# Side chains at the interface between a minibinder and a hemerythrin-like domain

Target, a hemerythrin-like domain-containing protein from Planctomycetota: MTRKNSGIVNGALEEISALEYILLGDLLDLLEESDGDAGAWKWISQVLDTLLKMMPREFELQDEGGYLEEVLEEQPNWQGHVRNLYQERCDLLKKLNELQVRMQDSQPLHQMRRIAGELRHELRDWITSYIAHQRHERRIIQDAFNSDIGAAD

Starting binder, 88 residues: MRIARAIDYLGALIAILKDAGDPDADEYQEMLDEVEQADDEEEQMELIEELIDQLEEREKERGGDGDEELPEIIATLLALARMYADDQ

Backbone model:
């Protein structure tokens, strides 16, 4: 991993990432509570609203930090890998927004019970996909710079 | 319980204010530390309510500079903390 020197962007990114970790943990806890407490769905909706506002900002900060541009400087033929990461971002945001809309359309609690099992499953899948995306991005960045470290041997 | 979640959100909010150089961030952190040190739930709720009230007044006094996403994130975190605190 190369040293970054966009200090202001990196500080804000670290804080947004920590907040995201808190929000994802809260979401998992709320999903578990939603089996026995239909009221949990209003908090789930608010947590999704927050994620939908902060994820575009997090992606913007990552781009301002130049992480993926540095990957392409080290591995110029990896445009496909970087494009796939950007597509994953778009797909994740689109899916989360679709789930939030479905939840808002079902806000009367009796309607939530009809679709709660499906929404819970899809939200858990979304979380898994987001974590997989984060791992994928980390691997791409690490692999781009590890070949330079190996060459230095 | 819901108090622990309110504390988590307030902690994240205060960290953002500290990084942004807010002159009152250290005071907010001290108040949150008092919440975490409280011996009973009633005292804890009183301290949380006071902290949230001060942060809400701060947001009114800033007047909203409009289009910046970071102030919107701060306002959303405060709303989450308030929602969990009120459900107590």
């Amino acid at each position: 991993m190369t040293r970054k020197n966009s200090g202001i962007v990196n500080g804000a990114l670290e804080e947004i990432s920590a907040l995201e970790y808190i929000l994802l943990g809260d979401l998992l806890d709320l999903l578990e509570e939603s089996d026995g407490d239909a009221g949990a769905w209003k908090w789930i909706s608010q947590v999704l609203d927050t994620l939908l506002k902060m994820m575009p900002r997090e992606f913007e900060l990552q781009d301002e930090g130049g992480y993926l541009e540095e990957v392409l400087e080290e591995q110029p033929n990896w445009q496909g890998h970087v494009r796939n990461l950007y597509q994953e971002r778009c797909d994740l945001l689109k899916k989360l927004n679709e789930l939030q809309v479905r939840m808002q359309d079902s806000q009367p609690l009796h309607q939530m019970r009809r679709i709660a099992g499906e929404l819970r499953h899809e939200l858990r899948d979304w979380i898994t996909s987001y974590i997989a995306h984060q791992r994928h991005e980390r691997r791409i960045i690490q692999d781009a710079f590890n070949s330079d470290i190996g060459a230095a041997d | 319980m819901r108090i622990a979640r309110a504390i988590d959100y307030l902690g994240a909010l205060i960290a953002i204010l500290k990084d942004a150089g807010d002159p009152d961030a250290d005071e907010y952190q001290e108040m949150l530390d008092e919440v975490e040190q409280a011996d009973d739930e009633e005292e804890q709720m009183e301290l949380i309510e006071e902290l949230i009230d001060q942060l809400e007044e701060r947001e009114k006094e800033r007047g909203g500079d409009g289009d910046e996403e970071l102030p919107e994130i701060i306002a959303t975190l405060l709303a989450l903390a308030r929602m969990y605190a009120d459900d107590q």

The site lay on the target's helices, where nonpolar L19, I22, L23, W43 and M54 were flanked by acidic E15, D26 and E33, polar Q46 and T50, and basic R57. The binder met this surface mainly with helices 1 and 4. Every structure and binding effect described here is a computational prediction, not a measurement.

Each mutant was made from, and compared with, the best design so far, called the reference. Edits always refer to binder residues.

## Along binder helix 4

A79F left predicted binding essentially unchanged. The alanine had no steady target contact, whereas the phenylalanine lay against target Q46. A ring beside this polar side chain apparently offered little, and the starting design remained the reference.

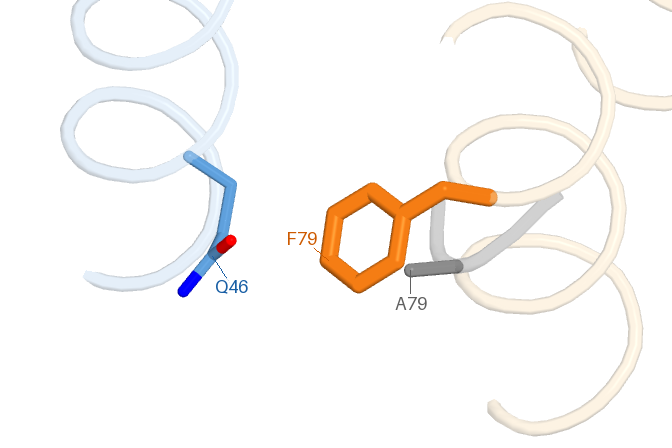
A79F near target Q46, with the old side chain in gray, the new one in orange and target residues in blue. Throughout, dashed lines are the polar contacts of just the one model drawn; the discussion ignores those that don't recur across predictions.

With D87N, computed binding stayed about level. Aspartate and asparagine, similar in shape, both rested on target W43, which suggests that this contact did not need a charge. The edit was not kept.

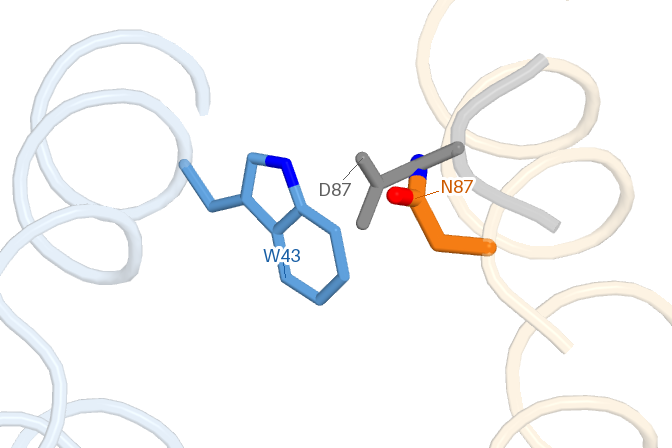
D87N beside target W43.

Predicted affinity hardly moved with E72D. The glutamate had only grazed target K53, and the shorter aspartate made no lasting contact, so there was probably little to lose. The reference stood.

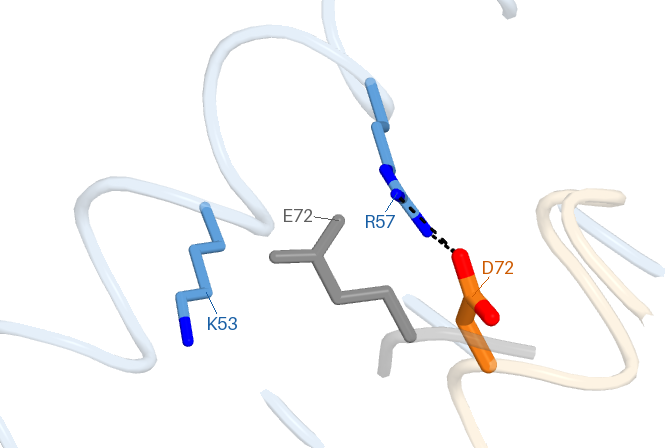
E72D with target K53 and R57.

## Along binder helix 1

R5Y weakened predicted binding. The arginine had packed against target D26 and L30 and formed salt bridges with D26 and E33. Losing those charge pairs may have mattered in this design, but the mutant could not be placed reliably on the target, leaving the cause uncertain. It was set aside.

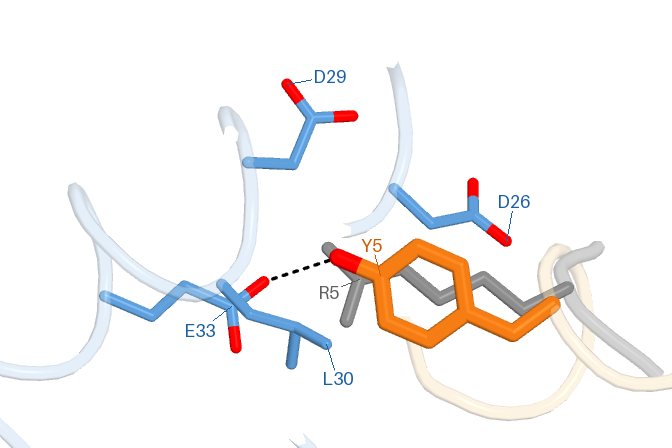
R5Y with target D26, D29, L30 and E33.

Computed binding went up sharply with D19V. The aspartate had pressed against target E15, putting like charges together. Valine instead packed against target G11 and A12, whose small size leaves room for a nonpolar neighbor. Relief of repulsion and better packing probably both contributed. Elsewhere, binder A15 gained contact with target E15, and binder E69 formed a salt bridge with target R57. This mutant became the reference.

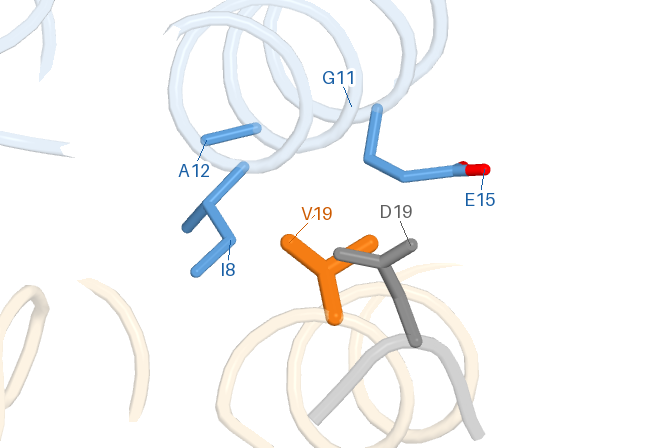
D19V among target I8, G11, A12 and E15.

Predicted affinity fell with A12Q. The binder's alanine had sat against target L19, while glutamine also reached target A18 and I22. Despite the wider contact, a longer, polar side chain seemed to suit this nonpolar patch poorly, and the edit was dropped.

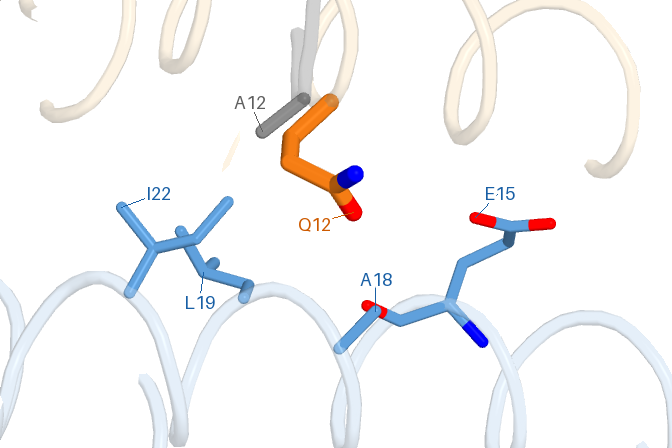
A12Q facing target A18, L19 and I22.

A12Q+I16Y made predicted binding much weaker. The glutamine made the same contacts as before. Binder I16 had only brushed target E15 and L19, whereas tyrosine packed against E15, and binder Y9 lost its packing on target D26. Since the loss exceeded that of A12Q alone, the bulky tyrosine probably added to it, although I16Y was never tested singly. Neither edit was kept.

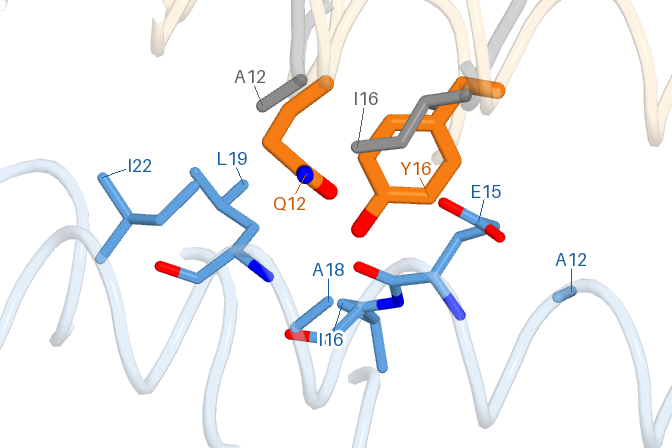
A12Q+I16Y with target E15, A18, L19 and I22.

## Around target R57 and the acidic patch at D26

L70D made no appreciable difference to computed binding. Leucine had packed against target R57, and aspartate kept that contact while adding a salt bridge. The cost of stripping water from the charges may have offset their attraction. The reference was retained.

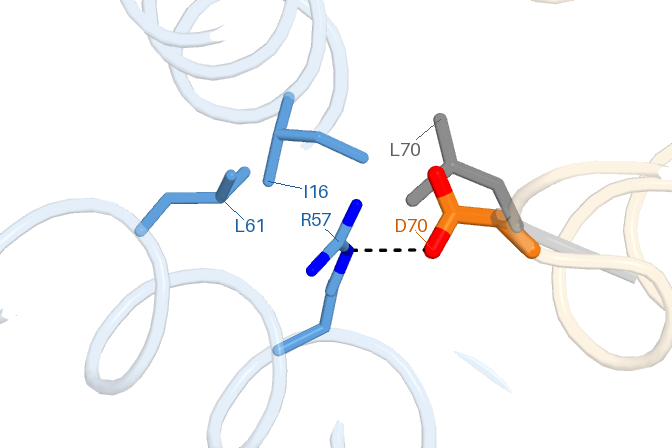
L70D near target I16, R57 and L61.

R5Y, now in the D19V background, sent predicted affinity steeply down. Here the arginine had formed salt bridges with target D26 and D29. Again no trustworthy pose emerged for the tyrosine mutant, so its contacts could not explain the loss, and it was discarded.

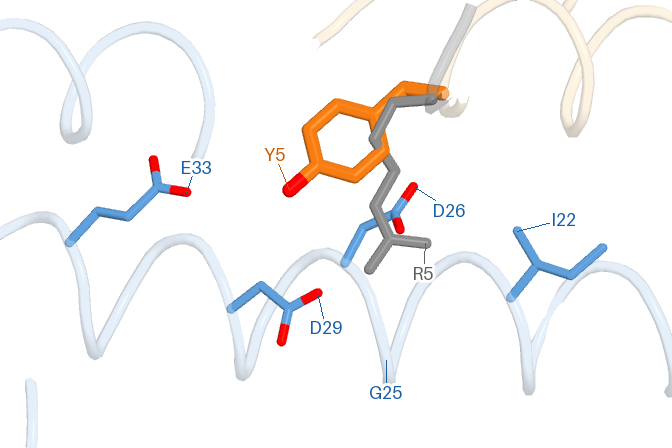
R5Y with target I22, G25, D26, D29 and E33.

Predicted binding was reduced by E69R. The glutamate had held target R57 through a salt bridge and a backbone hydrogen bond, although it lay near the like-charged target E64. Arginine paired with E64 and packed against target R57, E60 and L61, while binder L70 lost contact with R57. A positive charge beside R57 plausibly cost more than the new pairing returned. E69 stayed.

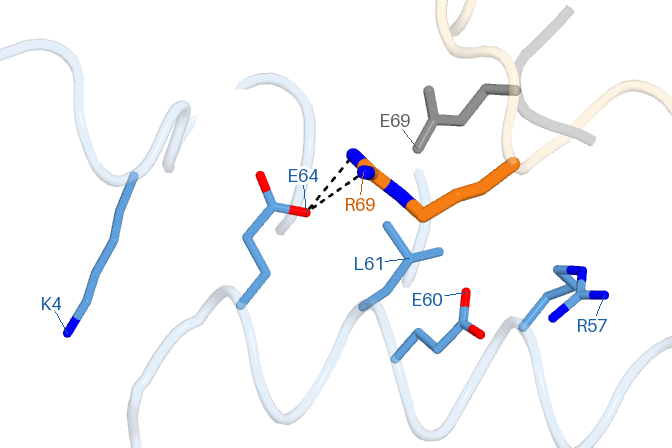
E69R among target R57, E60, L61 and E64.

## The helix 4 face opposite target Q46 and T50

L80F caused a large drop in computed binding. Leucine had fitted against target Q46 and V47, and phenylalanine additionally touched target L23 and T50. On helix 1, however, binder A12, A15 and V19 lost their respective contacts with target L19, E15 and G11. The larger ring may have shifted the binder out of its seat. Leucine was retained.

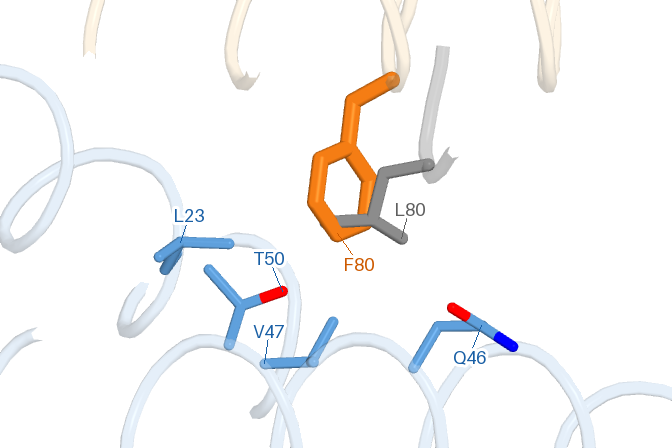
L80F against target L23, Q46, V47 and T50.

Predicted binding was stronger with T76S+L77V. Threonine had packed against target T50, and serine kept that contact while hydrogen bonding to both Q46 and T50. Valine, like the leucine before it, touched target L19. Binder I16, I73 and Y84 also gained packing against target L19, K53 and D26, respectively. The smaller side chains may have let the helices settle closer, but neither edit was tested alone, so the credit belonged to the pair. Both joined D19V in the new reference.

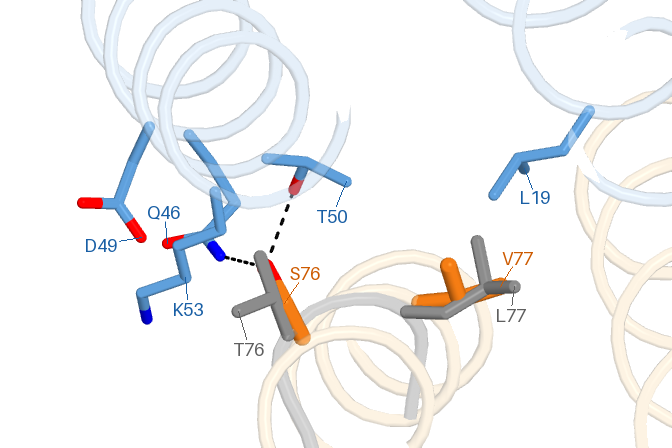
T76S+L77V with target L19, Q46, T50 and K53.

With A15K+L80R, predicted affinity fell markedly. Lysine lay against target E15, as alanine had, without forming a salt bridge. Arginine did form one with target D26, but gave up the leucine's packing on target Q46, V47 and T50, and binder S76 lost its hydrogen bond to Q46. This was consistent with position 80 needing a snug nonpolar side chain, although the lysine could have shared the blame. Both edits were left behind.

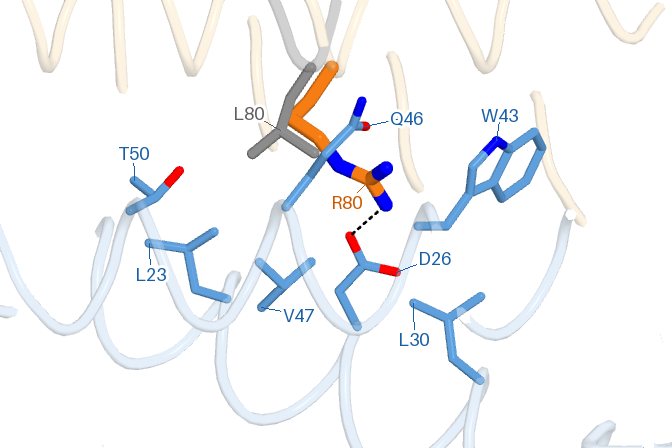
L80R with target D26, Q46, V47 and T50.

## Binder position 5 and target G25, D26 and D29

R5Y+E59Q left predicted binding about the same. The arginine had formed salt bridges with target D26 and D29 and a hydrogen bond to the G25 backbone. Tyrosine packed against target I22 and D26 and hydrogen bonded to D29 and the D26 backbone. Binder position 59, on helix 3, had no steady target contact before or after. The reference did not change.

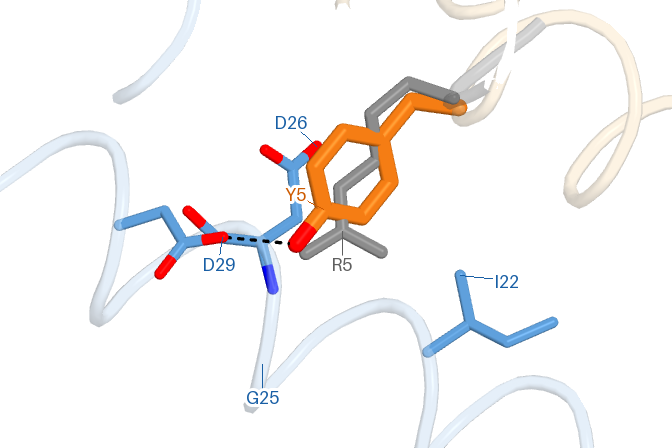
R5Y with target I22, G25, D26 and D29.

R5Y alone also left computed binding unchanged, so E59Q had not been needed to offset it. Tyrosine made the same contacts, plus a hydrogen bond to the target G25 backbone, apparently compensating for the lost salt bridges. An edit that had reduced predicted binding in earlier backgrounds was thus tolerated alongside T76S+L77V, perhaps because the rest of the interface was better seated. It brought no gain and was not kept.

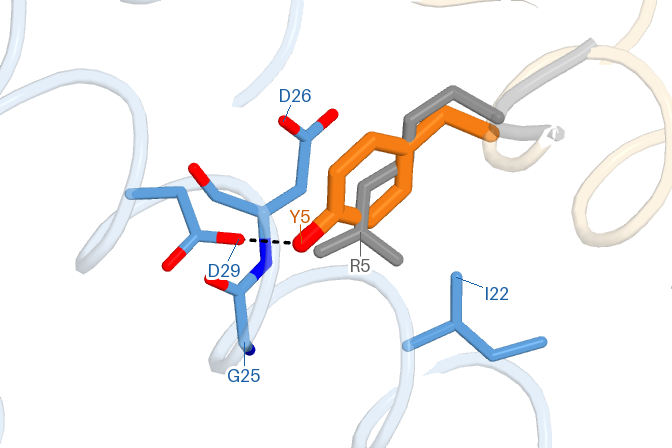
R5Y beside target I22, G25, D26 and D29.

## The whole interface

The best design was D19V+T76S+L77V, with much stronger predicted binding than the starting design and a confidently modelled interface.

Final binder: MRIARAIDYLGALIAILKVAGDPDADEYQEMLDEVEQADDEEEQMELIEELIDQLEEREKERGGDGDEELPEIIASVLALARMYADDQ

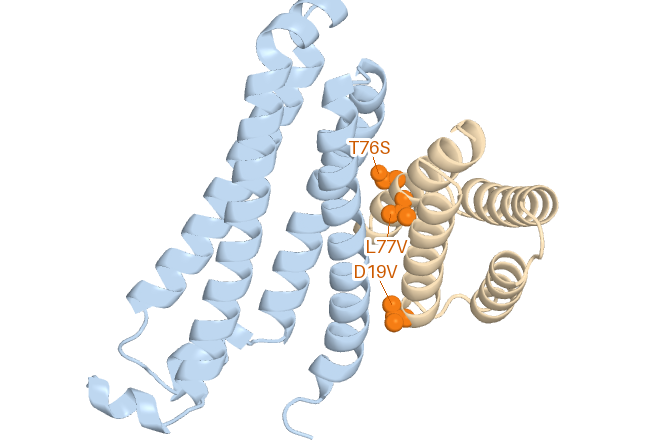
The final complex, with the target in pale blue, the binder in pale orange and the side chains changed by D19V+T76S+L77V as orange spheres.

On binder helix 1, the predictions favor a compact nonpolar residue at position 19, against target G11, A12 and E15, and alanine over glutamine at position 12, against target L19. Binder Y9 spans target L19, I22 and L23 and, like binder Y84, hydrogen bonds to target D26, although neither tyrosine was varied. Arginine at position 5 is the safer partner for target D26 and D29, since tyrosine matched it only with T76S+L77V present.

On helix 4, they favor serine at 76 together with valine at 77, giving hydrogen bonds to target Q46 and T50 beside nonpolar contact with L19. They also favor leucine at 80 against target Q46, V47 and T50, and glutamate over arginine at 69 beside target R57. Binder positions 70, 72, 79 and 87 tolerated the substitutions tried, without benefit.

The predictions argue against an acid next to target E15, an aromatic ring at binder position 80 and, less certainly, a charge at 80 or extra bulk at 16. Added contacts and salt bridges did not reliably raise predicted affinity, and the modelled gains came with modestly sized, uncharged side chains that appeared to let both helices fit the target together.